# Substitutions in a minibinder against an MmcB-related protein

The target is a bacterial protein related to the DNA repair protein MmcB.

Target sequence: MPESQTLPKSPPQSAAESETGQEMDGYRSAAVARGICRLFARNDIWCLTEMPLRNGRRADLMGIDPKGRIVIVEIKTARGDLMGDAKWPDYLDYCDRFYWGLPPELDRACLEDAGFKPECCGIIVADEYDAEIVRPAPSHPLAAARRKKEAERLARVAMRRIAVQADPQCAPWGNEAG

Starting binder: MTMAELADQLQRASEADDYDAALATYEQVKALFPADPSLEDEFLRIQRAFFRYLKRHHERQRARQ

Modelled complex:
Amino acid sequence: MPESQTLPKSPPQSAAESETGQEMDGYRSAAVARGICRLFARNDIWCLTEMPLRNGRRADLMGIDPKGRIVIVEIKTARGDLMGDAKWPDYLDYCDRFYWGLPPELDRACLEDAGFKPECCGIIVADEYDAEIVRPAPSHPLAAARRKKEAERLARVAMRRIAVQADPQCAPWGNEAG
Amino acid sequence: MTMAELADQLQRASEADDYDAALATYEQVKALFPADPSLEDEFLRIQRAFFRYLKRHHERQRARQ
């Protein structure tokens, strides 16, 4: 299998090296993202990471499928972060389908509670090698004008990232917020 | 343990719907693969079995509701 260069090189080695849970959560978030992106790629769904939205939020993954439908995945690697997310409904205005992205070891029983609207959200479980949709996301279609605008934003952000990666002298111009 | 023994252990945990055992077994599988790339085919087979089990486990939990 090809090696991904987006993963951290190793998990933290000790509690001192992970002074909070945040370094381990960062490593685990990158691992979950890689597995999800692999699943999506096999299904012709292509995502950007850390996609800024016009409402000020930042989607962990935002992608587009073969029919131009938009998917957002929010990744949580700690139960406290999952339980504390009160703003996740803000993403629903920016996608046709919404998934939680979680590592296999995270207790996800709370996602069946009414407060998380399980009839509106899917669940993907992933590690650094692969992912599985364990609960499908229902489609809540965006209005056509919104979908077109968000697809154009995805294209421009993707093209900027490619250009900057190929030539860092492009980096001072533009930004991803617009 | 060998990859073959871990595959059998995963199958037993999956048949028993023992999520914690299945997860612990799969973590052991992941520890073996990076050390020996010749195990790639076996690793991929076990990986798919684990993720298929994850889906079945979740479906069973939802059915109890």

All structures and binding outcomes here are computed predictions, not laboratory measurements.

## Variant 1

Could isoleucine in place of the binder's Lys30, with glutamine in place of its Arg62, boost binding?

Prediction: No, it likely reduces binding greatly, and no reliable complex emerges. The substitutions remove Lys30's salt bridges to target Asp127 and Glu128 and alter a contact with target Arg135; either could matter. The starting binder remains the parent sequence, the best so far.

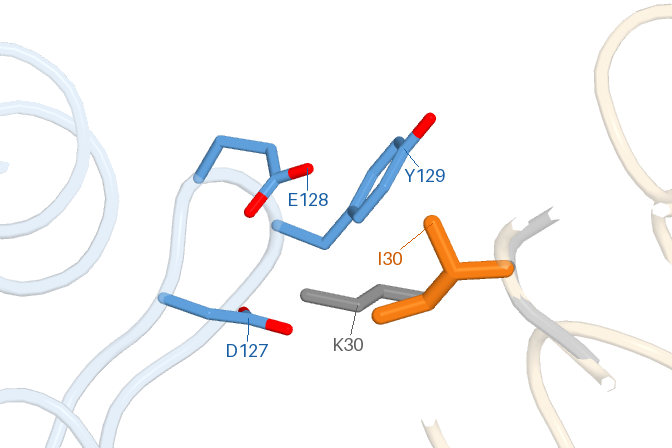
Isoleucine (orange) in place of Lys30 (gray), overlaid on the earlier pose, with target Asp127, Glu128 and Tyr129 (blue). Here and below, any dashes link polar atoms that lie close in one sampled model; the discussion ignores those that don't recur across predictions.

## Variant 2

Does phenylalanine in place of Tyr26, with serine in place of Glu40, reduce the binder's hold?

Prediction: Yes, the modelled hold is much reduced, and its geometry is uncertain. Binder Glu40 has no lasting target contact, so the likelier cause is losing the tyrosine hydroxyl that hydrogen-bonds to target Asp127.

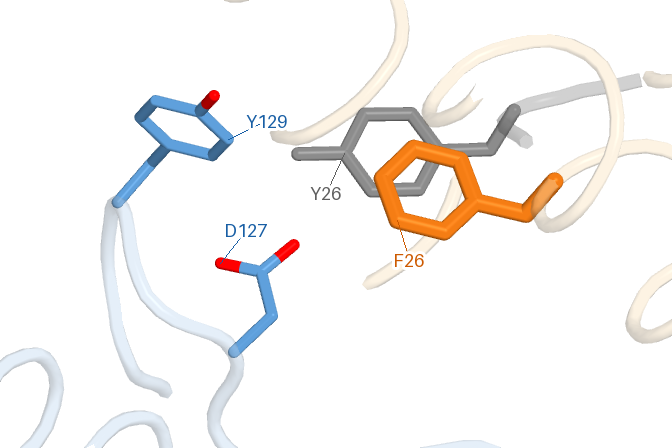
Phenylalanine in place of Tyr26, with target Asp127 and Tyr129.

## Variant 3

True or false: with glutamate in place of Pro34, the binder holds less tightly than the parent sequence.

Prediction: False; it is expected to bind more tightly. Proline only grazes target Tyr129, whereas glutamate lies against it and forms a hydrogen bond, apparently outweighing repulsion from target Glu128. The substitution is kept.

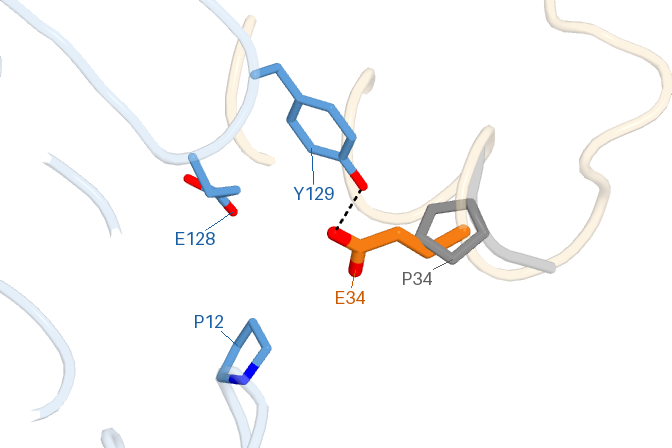
Glutamate in place of Pro34, with target Pro12, Glu128 and Tyr129.

## Variant 4

What happens to affinity with arginine in place of both Lys55 and Gln65 of the binder?

Prediction: Computed affinity rises, and both substitutions are kept. Arg55 retains lysine's salt bridge to target Glu132, while Arg65 reaches target Glu112, where glutamine has no steady partner. That added contact may help, but neither substitution is tested alone.

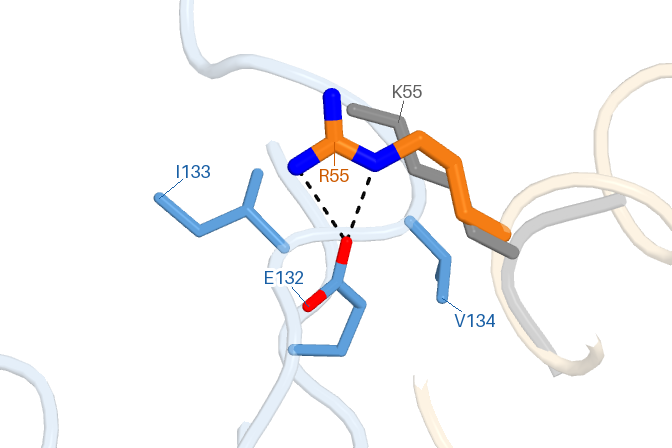
Arginine in place of Lys55, with target Glu132, Ile133 and Val134.

## Variant 5

What does histidine in place of Tyr19, with glutamine in place of Arg65, do to the binder's affinity?

Prediction: It lowers the expected affinity. Tyrosine hydrogen-bonds to the target's Arg108 and Pro104 backbone, while the shorter histidine merely brushes Pro104. Glutamine still touches target Glu112, so the lost hydrogen bonds are a plausible cause. Neither substitution is kept.

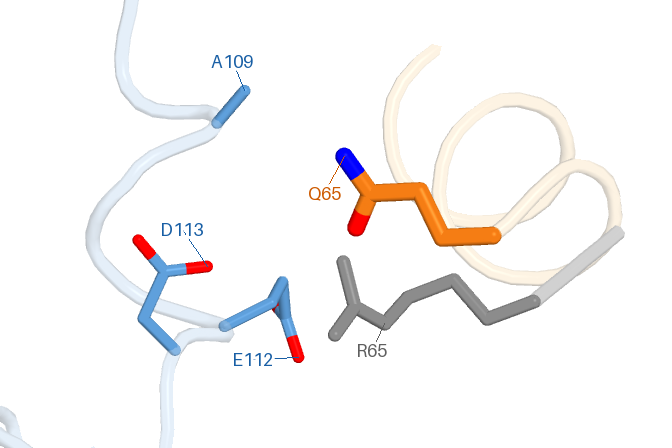
Glutamine in place of Arg65, with target Ala109, Glu112 and Asp113.

## Variant 6

Is tryptophan in place of binder Phe33 an upgrade over the parent sequence?

Prediction: No, it is a large downgrade in modelled binding. Both rings rest against target Tyr129, so the contacts do not explain the drop.

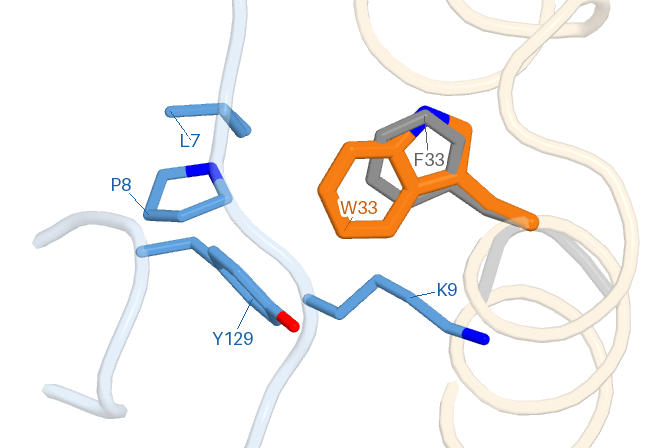
Tryptophan in place of Phe33, the old binder overlaid on the new pose, with target Leu7, Pro8, Lys9 and Tyr129.

## Variant 7

Could leucine in place of binder Phe33 boost binding?

Prediction: No, in this parent sequence it likely reduces binding sharply. The aromatic ring against target Tyr129 is gone, but without a dependable bound structure the cause stays unclear.

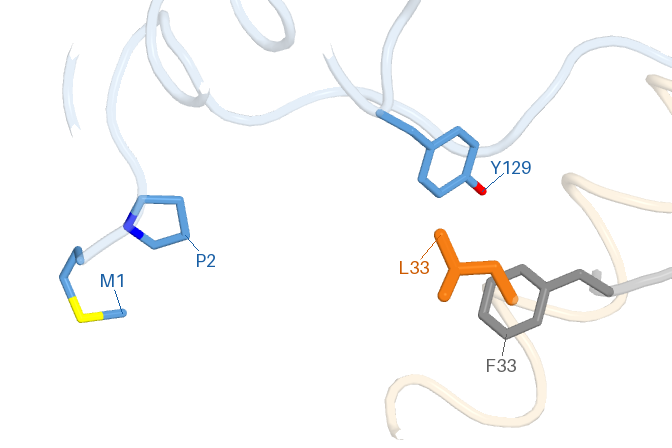
Leucine in place of Phe33, with target Met1, Pro2 and Tyr129.

## Variant 8

Does lysine in place of Gln47 loosen the binder's hold?

Prediction: No, the modelled hold becomes far firmer. Glutamine simply rests against target Asp130; lysine adds a salt bridge to it and also touches target Tyr129. A long, positively charged side chain seems well suited to an acid beside an aromatic ring. Lys47 joins the parent sequence.

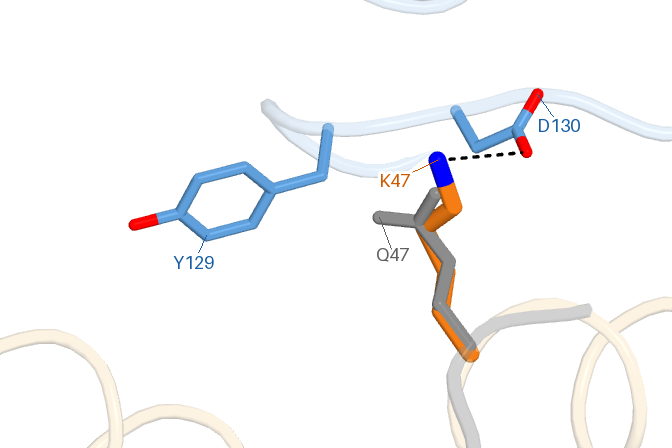
Lysine in place of Gln47, with target Tyr129 and Asp130.

## Variant 9

True or false: with glutamate in place of Gln9 and leucine in place of Phe43, the binder holds less tightly.

Prediction: True, it is expected to bind less tightly. Binder position 9 makes no steady target contact either way. Leucine still meets target Tyr129, but binder Glu34 loses its packing there, suggesting a poorer fit around that ring.

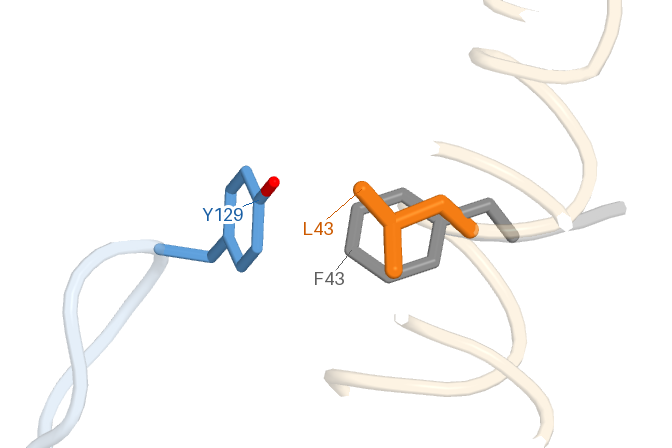
Leucine in place of Phe43, with target Tyr129.

## Variant 10

How does methionine in place of binder Phe43 affect affinity?

Prediction: Computed affinity falls. Like leucine, methionine touches target Tyr129 while binder Glu34 stops nestling against it. A flexible hydrophobic chain may support this cluster less well than a phenyl ring.

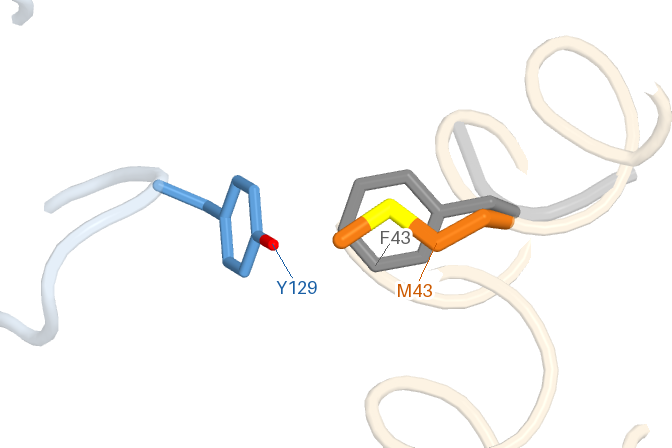
Methionine in place of Phe43, with target Tyr129.

## Variant 11

What does tyrosine in place of Phe43 do to the binder's affinity?

Prediction: It greatly lowers the expected affinity, and the binder cannot be placed reliably. The added hydroxyl may be hard to accommodate where phenylalanine meets target Tyr129.

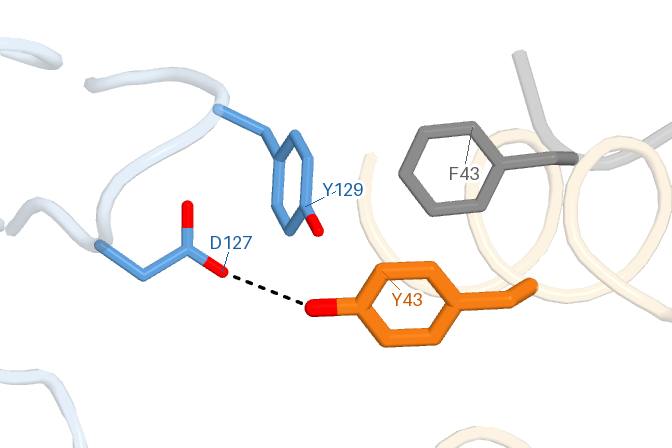
Tyrosine in place of Phe43, with target Asp127 and Tyr129.

## Variant 12

Is tryptophan in place of Leu54, with leucine in place of Arg55, an upgrade for the binder?

Prediction: No, it is a severe downgrade in modelled binding, with no trustworthy docking. In the parent sequence, Leu54 touches target Val125 and Arg55 touches target Glu132. Added bulk, lost positive charge or both could be responsible.

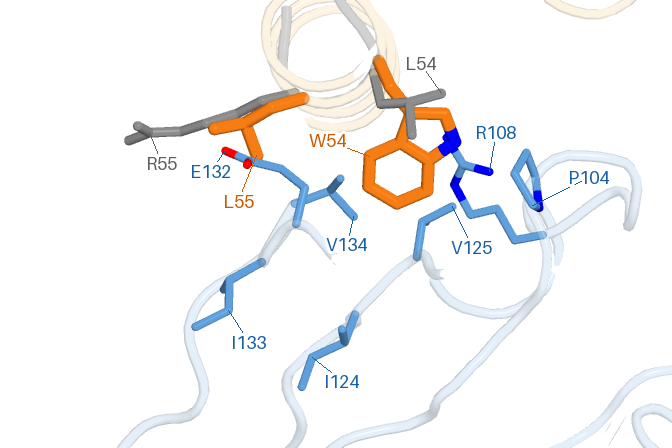
Tryptophan in place of Leu54 and leucine in place of Arg55, overlaid on the earlier pose, with target residues including Pro104, Val125 and Glu132.

## Variant 13

Could valine in place of binder Phe43 strengthen binding?

Prediction: No, it likely weakens binding greatly. Valine, perhaps too short, loses contact with target Tyr129, which binder Leu44 now touches. The binder shifts, and its Tyr19 loses the hydrogen bonds to target Pro104 and Arg108.

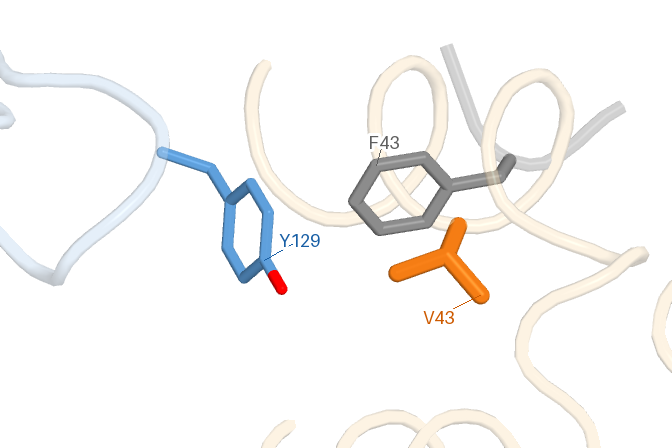
Valine in place of Phe43, with target Tyr129.

## Variant 14

Does leucine in place of Phe33, with glutamate in place of Lys47, reduce the binder's hold?

Prediction: Yes, the computed hold is far weaker, and no convincing complex forms. Both original residues touch target Tyr129. Glutamate would also turn the salt bridge with target Asp130 into repulsion, a plausible cause.

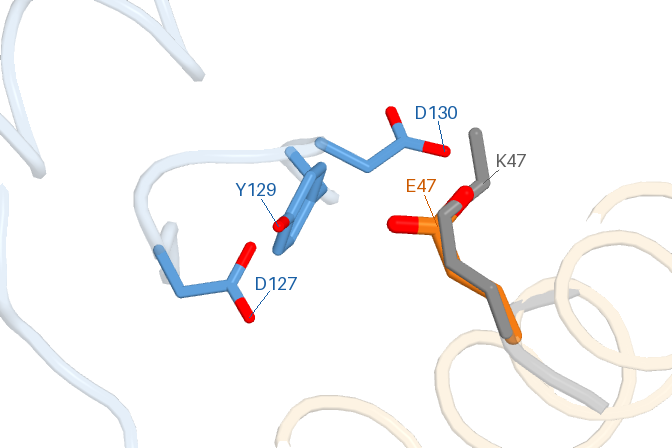
Glutamate in place of Lys47, overlaid on the earlier pose, with target Asp127, Tyr129 and Asp130.

## Variant 15

True or false: leucine in place of Phe33 alone weakens binding now that the parent sequence carries Lys47.

Prediction: False; modelled binding is roughly equal, and the parent sequence stands. Leucine touches target Tyr129, although binder Glu34 loses its hydrogen bond and packing there. The contrast with variants 7 and 14 suggests that Lys47 makes this substitution tolerable.

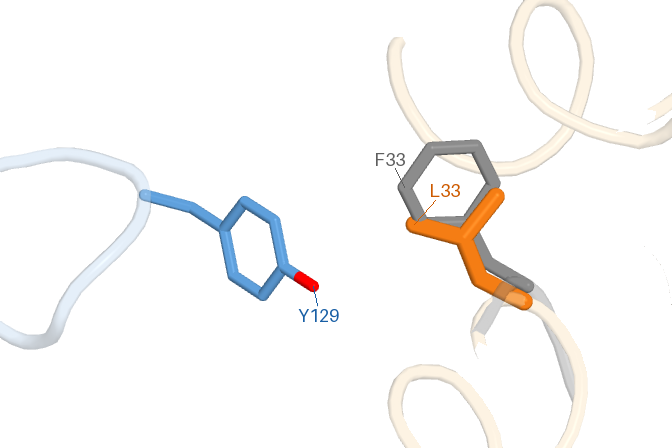
Leucine in place of Phe33, with target Tyr129.

## Variant 16

What happens to affinity with leucine in place of binder Phe51?

Prediction: Computed affinity drops. Phenylalanine spans target Asp127, Asp130, Ala131 and Glu132, whereas leucine reaches only Asp130 and Glu132. Binder Tyr26 also loses target Asp127, so the broad ring may support neighboring contacts.

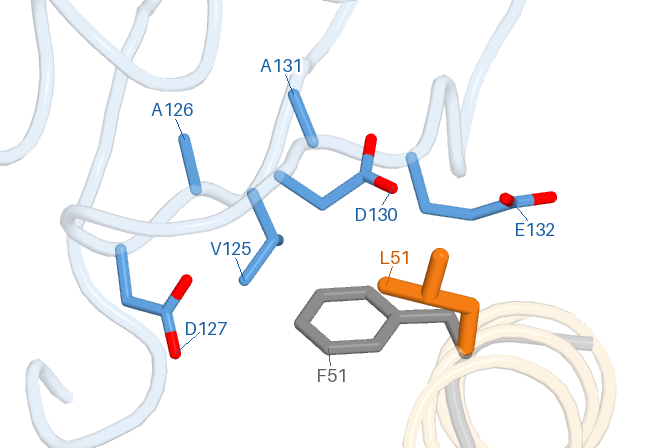
Leucine in place of Phe51, with target residues including Asp127, Asp130, Ala131 and Glu132.

## Variant 17

What does histidine in place of Arg55, with alanine in place of Arg65, do to the binder's affinity?

Prediction: It lowers the expected affinity sharply. Histidine stays against target Glu132 and gains a hydrogen bond to the target's Ile133 backbone, but alanine forfeits the salt bridge to target Glu112. Losing positive charge at either site may outweigh the gain.

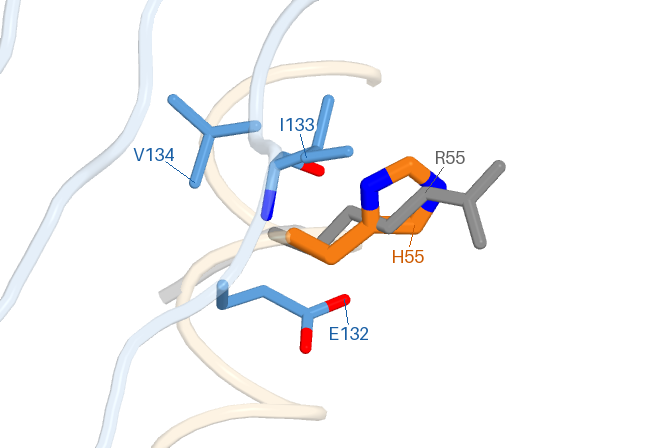
Histidine in place of Arg55, with target Glu132, Ile133 and Val134.

## Variant 18

Is tryptophan in place of binder Phe43 an upgrade over the parent sequence?

Prediction: No, it is a large downgrade in modelled binding. Tryptophan touches target Tyr129, but its bulk seems to disturb other contacts: binder Lys47 leaves that ring, binder Lys30 loses its salt bridge to target Asp127, and binder Tyr19 loses its hydrogen bond to target Arg108.

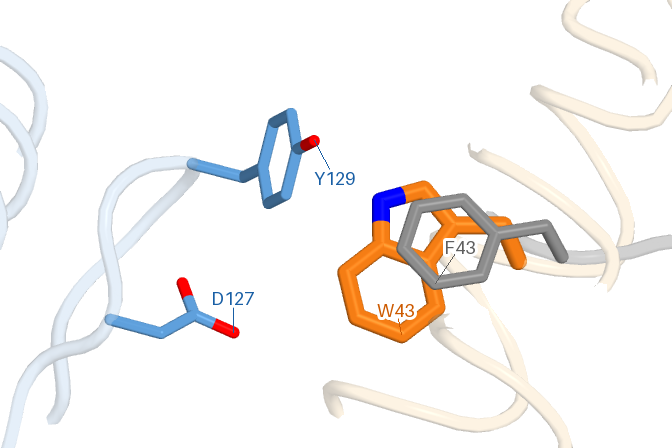
Tryptophan in place of Phe43, with target Asp127 and Tyr129.

## What the predictions favor

The best design is variant 8, which carries Glu34, Lys47, Arg55 and Arg65. It is predicted to bind far better than the starting binder, through a confidently modelled interface.

Final binder: MTMAELADQLQRASEADDYDAALATYEQVKALFEADPSLEDEFLRIKRAFFRYLRRHHERQRARR

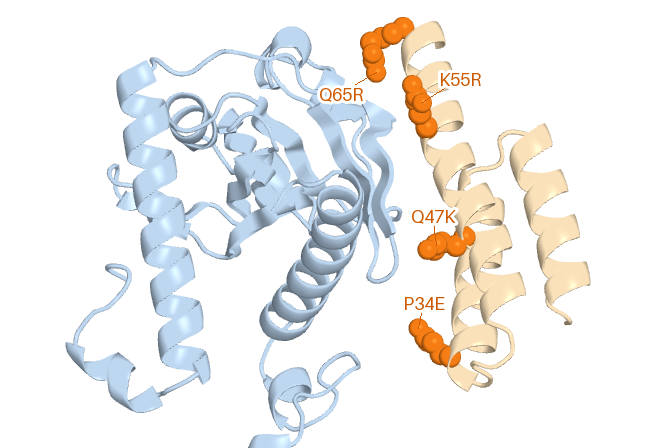
The final complex, with the target pale blue, the binder pale orange and the substituted side chains as orange spheres.

The predictions favor a binder that surrounds target Tyr129 and offers positive charge to the acidic residues nearby. Two gains are isolated: lysine at binder position 47, pairing with target Asp130, and glutamate at 34, hydrogen-bonding to target Tyr129. Binder position 43 prefers phenylalanine to every smaller, larger or more polar replacement tried, and 51 prefers it to leucine. Position 33 suits phenylalanine, with leucine matching it only alongside Lys47.

Paired substitutions give less certain support for keeping the binder's hydrogen-bonding Tyr19 and Tyr26, its compact hydrophobic Leu54, and its positive Lys30, Arg55, Arg62 and Arg65. The predictions argue against stripping those charges, placing an acid opposite target Asp130, or putting tryptophan at binder position 33 or 43.